The binder covered a largely helical surface of a bacterial DUF302 domain-containing protein, where acidic side chains lay among hydrophobic and amide groups, with the target's N-terminal strand at one edge.

Target sequence: MQYIETSTKSVQEVVDTIKQIAPKYKFGVLNVSNMKEILNSKGFDFKEECQIIDICNPSIANDFLSADIAIACVLPCKITVYTQDNETMIILNSLVQLVDDVNPDLVEVAQNAQEELLKIIDEAK

Starting antibody Fv: VH: EVQLVQSGAEVKKPGASVKVSCKASGYIIRVYLLHWVRQAPGQGLEWIGGILPENMRTKYRRKFQGRVTMTADTSTSTVYMELSSLRSEDTAVYYCTRLKSIPMENRTDYWGQGTLVTVSS VL: DVQVTQSPSSLSASVGDRVTITCRSSQSTLHSNGKNRVSWYLHKPGKAPQLLIYGASTRESGVPDRFSGSGSGTDFTLTISSLQPEDFATYYCLQEYTLLRTFGQGTKVEIK

All structures and binding changes described here were computed, and none was measured. Binder residues carry VH or VL, residues without a prefix belong to the target, and numbering is sequential along each chain. Each variant was built from and compared with the reference, the best design up to that point.

## Variant 1

VL T98→R, in CDR-L3, was disfavored by the calculation. The threonine had rested against P104 and hydrogen-bonded to D105. Arginine might have complemented that aspartate, but it could not be placed reliably, perhaps because it was too long for the site.

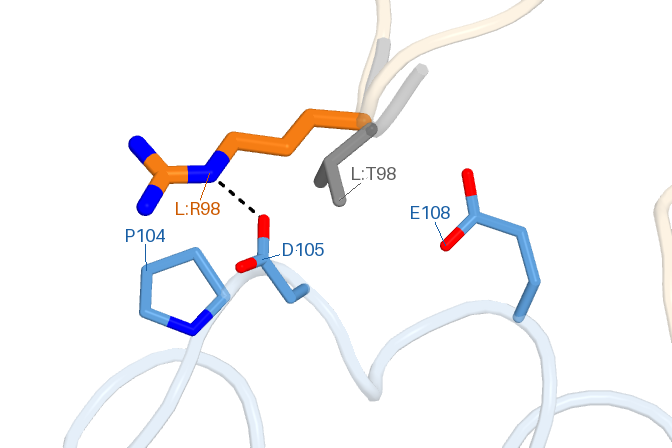
VL T98→R near P104, D105 and E108, with the old side chain gray, the new one orange and target residues blue. Here and below, any dashes link polar atoms that lie close in one sampled model; only those that persist from model to model count as bonds in the text.

## Variant 2

VH V31→L, VH R107→H and VL S32→N together underperformed in silico. VH V31 had contacted Q111 and Q114, VL S32 had touched A67, and VH R107 had formed salt bridges with E115 and E116. No dependable pose emerged. A mostly neutral histidine would probably weaken that charge pairing, although its effect was not isolated.

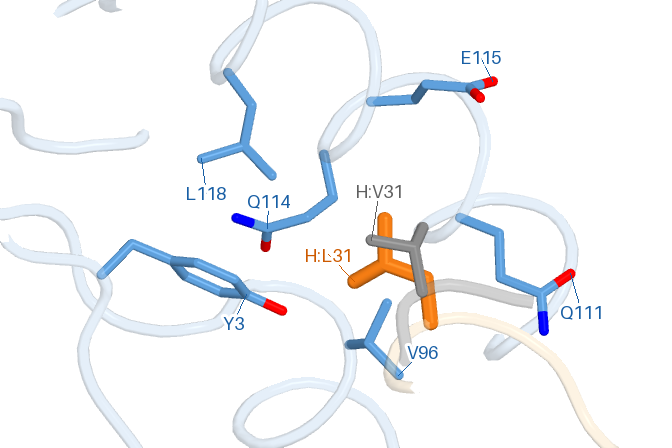
VH V31→L beside Q111, Q114, E115 and L118.

## Variant 3

With VL S32→I, in CDR-L1, the design was predicted to bind more weakly. Serine had lain against A67, and the position of the larger, nonpolar isoleucine was uncertain. The contacts did not explain the loss.

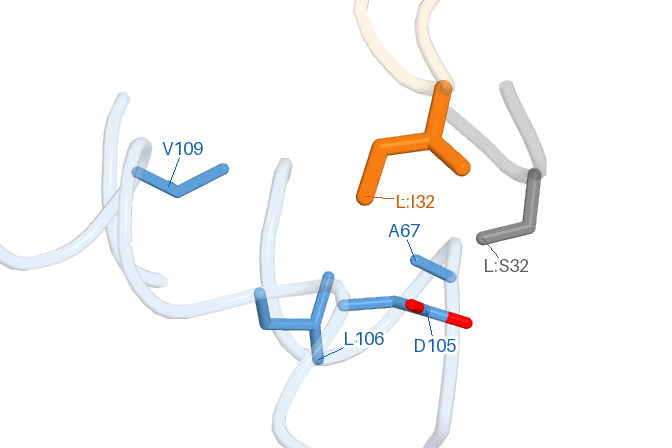
VL S32→I near A67, D105 and L106.

## Variant 4

After VH Y32→R, VH L33→F and VL N33→G, the modelled interface deteriorated. In CDR-H1, VH Y32 had packed against Q111 and hydrogen-bonded to E115, while VH L33 met E108. VL N33 had only grazed D63 and A67. The new geometry was unresolved, but losing the tyrosine's ring and hydroxyl may have contributed.

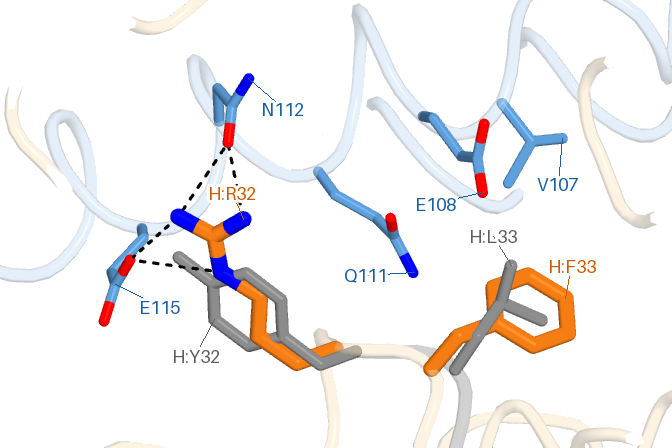
VH Y32→R and VH L33→F near E108, Q111 and E115.

## Variant 5

VH E54→V, in CDR-H2, underperformed in silico. Glutamate had hydrogen-bonded to Y3 and S94 and touched V96. Valine, which had no trustworthy placement, presumably gave up those bonds with nothing to compensate.

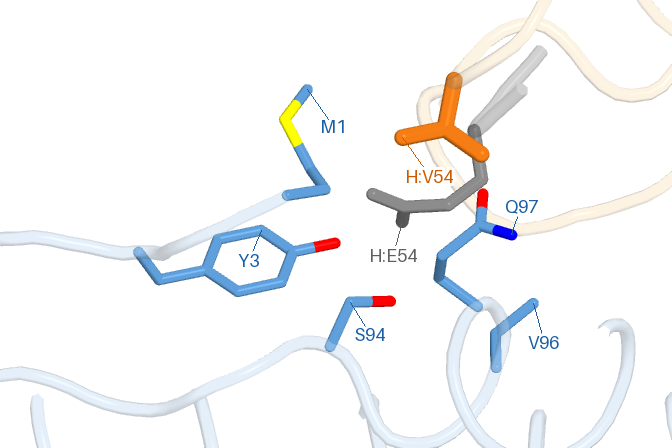
VH E54→V, laid onto the earlier design's pose, near Y3, S94 and V96.

## Variant 6

The CDR-H2 pair VH N55→L and VH R57→Q was disfavored by the calculation. The asparagine had hydrogen-bonded to Q97 and D100, and the arginine had formed a salt bridge with D100. The new pose was uncertain, but removing both polar partners of that aspartate was a plausible cost.

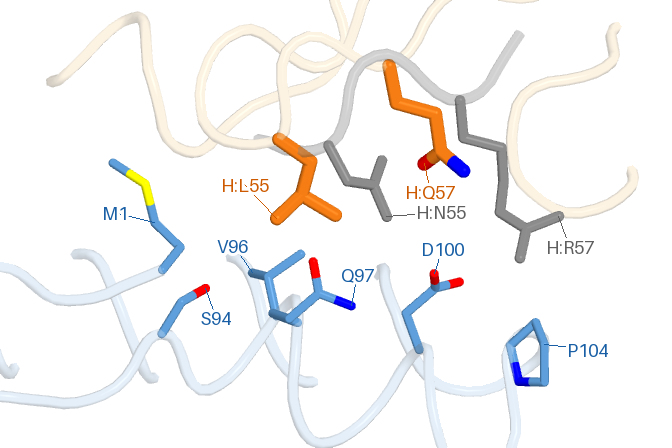
VH N55→L and VH R57→Q near V96, Q97 and D100.

## Variant 7

Combining VL T98→R with VL R101→P gave weaker predicted binding. These CDR-L3 positions had supplied a hydrogen bond to D105 and a salt bridge to E108, respectively. Neither replacement was reliably located. Proline could not retain the charge pair, but VL T98→R had already been disfavored alone, so proline's share was unknown.

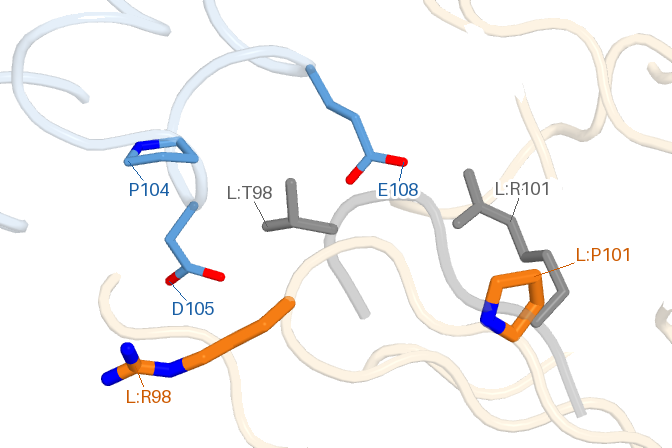
VL T98→R and VL R101→P near P104, D105 and E108.

## Variant 8

VH M104→Y with VL E96→K outperformed the starting design in silico and became the reference. In CDR-H3, methionine had only brushed the target, whereas tyrosine packed against V109 and N112. In CDR-L3, glutamate had held a negative charge near E108. Lysine made little contact there but probably relieved the repulsion. Either edit could have driven the gain, which came despite VL T98 losing its hydrogen bond to D105.

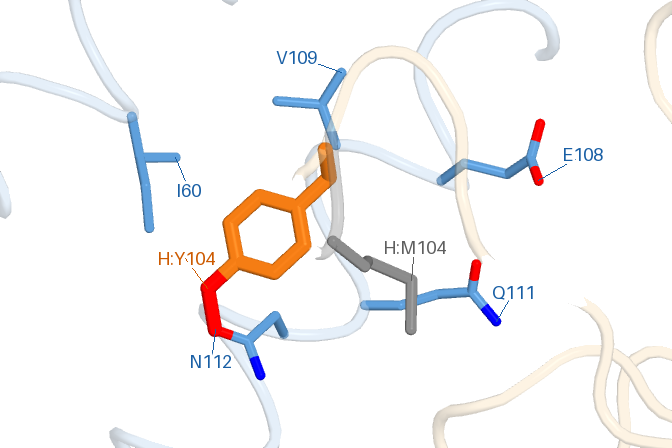
VH M104→Y near E108, V109 and N112.

## Variant 9

With VH I28→L, VH Y32→R and VH S101→G, the modelled interface deteriorated sharply. VH I28 had contacted E115 and L118, VH Y32 had hydrogen-bonded to N112 and E115, and VH S101 had touched E108. No replacement contacts could be assigned. VH Y32→R had again accompanied a loss, suggesting, without proving, that tyrosine suited this helix better.

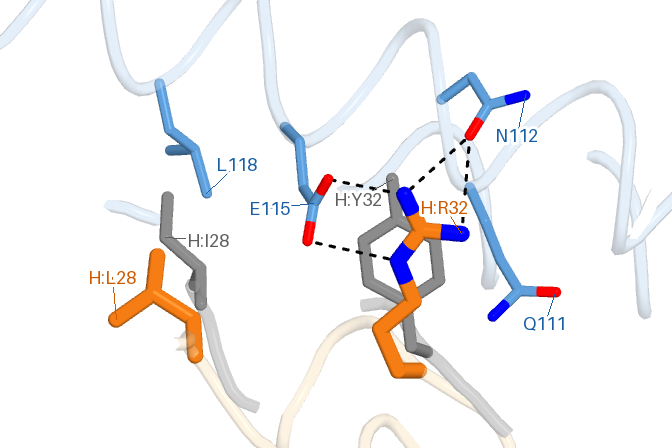
VH Y32→R and VH I28→L near N112, E115 and L118.

## Variant 10

VH I28→T, VL H31→F and VL R37→Y were strongly disfavored as a set by the calculation. VH I28 had lain against E115 and L118. In CDR-L1, VL H31 had hydrogen-bonded to the D105 backbone while VL R37 paired with its carboxylate. Both patches changed at once, and without a credible pose the loss could not be traced to any single edit.

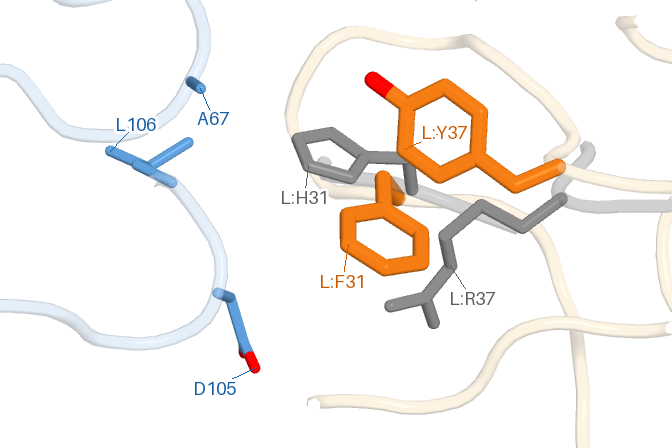
VL H31→F and VL R37→Y near A67, D105 and L106.

## Variant 11

The variant carrying VH E54→F, VH K100→H and VH I102→L was predicted to bind much more weakly. The two CDR-H3 residues had only skimmed E108, whereas VH E54 had engaged Y3, S94 and V96. A bulky ring may have fitted that spot poorly, although the uncertain structure left CDR-H3 effects possible too.

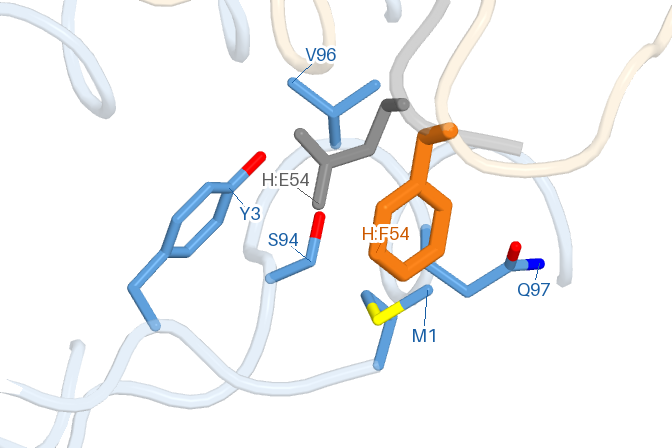
VH E54→F near Y3, S94 and V96.

## Variant 12

VH R30→F, VL R37→H and VL T98→R underperformed by a wide margin in silico. VH R30 had leaned on Y3, VL R37 had paired with D105, and VL T98 had touched P104. The new arrangement was undetermined. Only VL T98→R had been tested alone, also unfavorably.

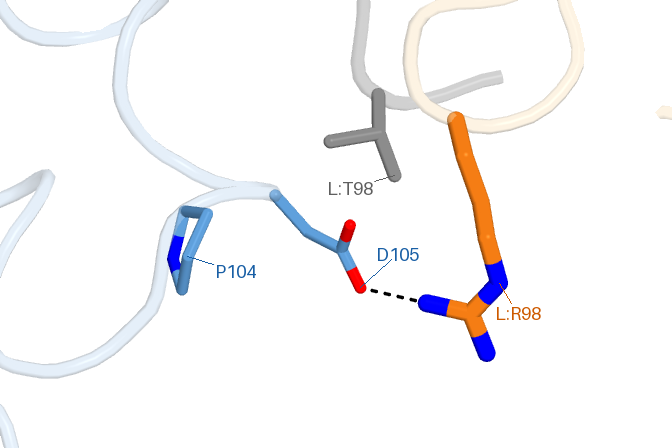
VL T98→R beside P104 and D105.

## Variant 13

VH R30→T, VH E54→P and VL S32→I were favored together by the calculation and carried forward. VH T30 touched M1 and hydrogen-bonded to Y3, where arginine had only packed. VH P54 gave up glutamate's bonds to Y3 and S94 and lay against Q97. VL I32 lost a hydrogen bond to the A67 backbone but contacted A67, D105 and L106. Elsewhere, VH Y104 gained a hydrogen bond to D63, while those from VH V31 to Q111 and VH N55 to Q97 disappeared.

Threonine's bond to Y3 may have made the glutamate dispensable. VL S32→I had been disfavored alone, so it either depended on its surroundings or was outweighed here.

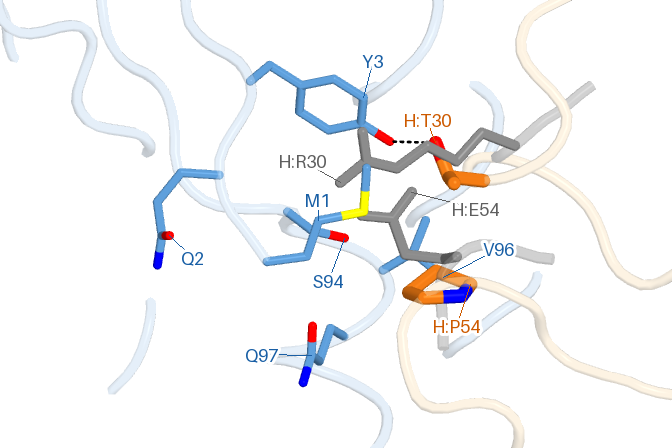
VH E54→P and VH R30→T near M1, Y3, S94 and Q97.

## Variant 14

With VH S101→F and VL H31→F, the modelled interface improved greatly, and both edits entered the reference. VL F31 traded histidine's bond to the D105 backbone for hydrophobic packing against L106 and V109. VH F101 lost serine's hydrogen bonds to E108 and Q111 and made no lasting target contact, although VH L33 now packed against V107 and E108.

Better nonpolar coverage seemed a likely explanation, but neither edit was isolated. VL H31→F had also been part of variant 10, so the accompanying residues evidently mattered.

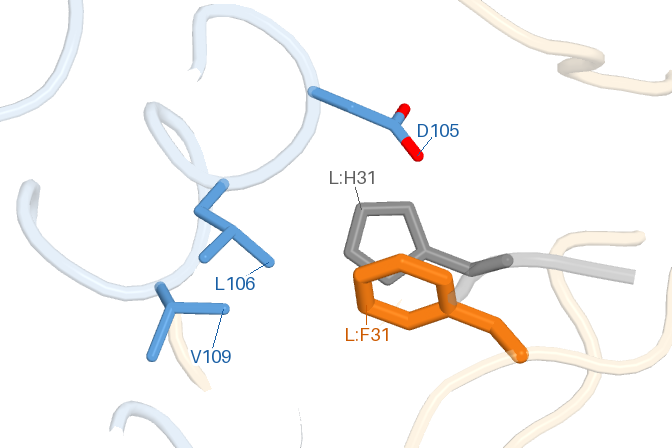
VL H31→F near D105, L106 and V109.

## Variant 15

VH V31→I with VL R37→F left predicted binding about the same, and the reference was retained. Isoleucine kept valine's contacts and also reached L118. Phenylalanine touched E108 but gave up arginine's bonds to D105, and VL K96 lost its own salt bridge to that aspartate. Added packing may have offset the lost charge pairing.

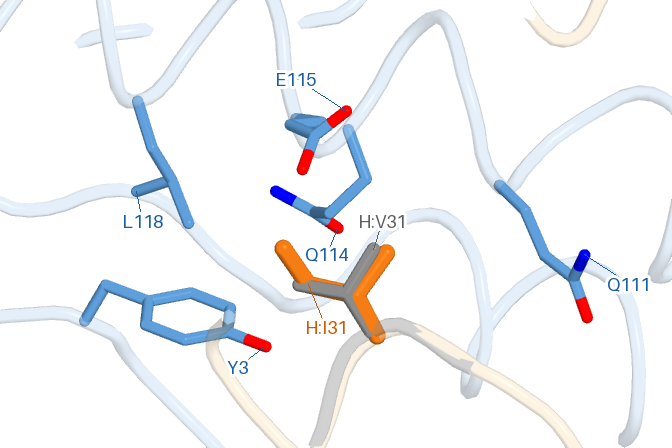
VH V31→I near Q111, Q114, E115 and L118.

## Variant 16

With VL T98→N, the design was predicted to bind more tightly, and the edit was kept. Threonine had by then only grazed D105, and asparagine held no persistent target contact, so the contacts did not account for the gain.

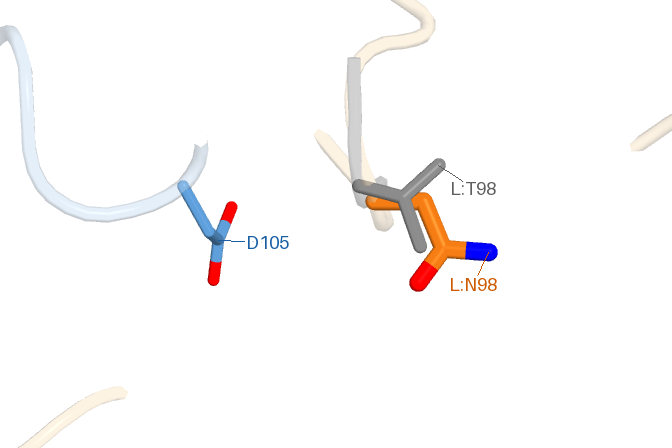
VL T98→N beside D105.

## Final design and target preferences

Variant 16 was the overall best and far outperformed the start in silico, with a confidently modelled interface. It carried VH R30→T, VH E54→P, VH S101→F, VH M104→Y, VL H31→F, VL S32→I, VL E96→K and VL T98→N.

Final sequences: VH: EVQLVQSGAEVKKPGASVKVSCKASGYIITVYLLHWVRQAPGQGLEWIGGILPPNMRTKYRRKFQGRVTMTADTSTSTVYMELSSLRSEDTAVYYCTRLKFIPYENRTDYWGQGTLVTVSS VL: DVQVTQSPSSLSASVGDRVTITCRSSQSTLFINGKNRVSWYLHKPGKAPQLLIYGASTRESGVPDRFSGSGSGTDFTLTISSLQPEDFATYYCLQKYNLLRTFGQGTKVEIK

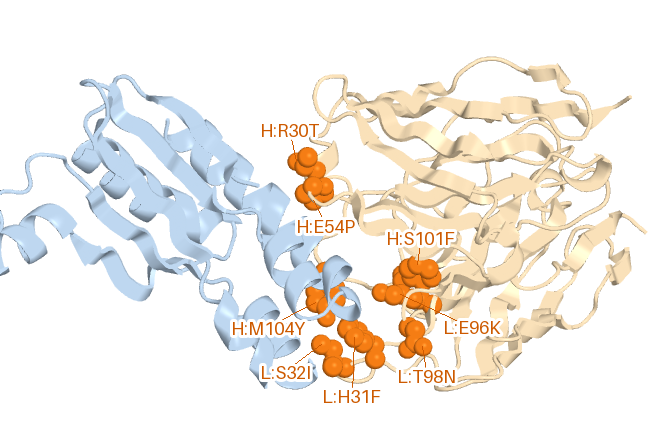
The final complex, with the target pale blue, the binder pale orange and side chains that differ from the start as orange spheres.

The predictions favored a binder that met the target's acids with positive side chains: VH R57 at D100, VH R107 at E115, VL K35 at D63, and VL R37, VL K96 and VL R101 around D105 and E108. Between these, they favored hydrophobic cover, with VL F31 over L106 and V109, VH L33 against V107, and VH L52 against V96 and V107. Tyrosines at VH 32 and VH 104 combined packing with hydrogen bonds, while the small polar VH T30 and VH N55 engaged Y3 and D100.

The calculations argued against arginine at VL 98, valine at VH 54 on its own, and removing the partners of D100 together. Less directly, they also weighed against an acid at VL 96, arginine at VH 32 and phenylalanine at VH 54. Most retained edits arrived in groups, so the predictions supported those combinations more firmly than any single member.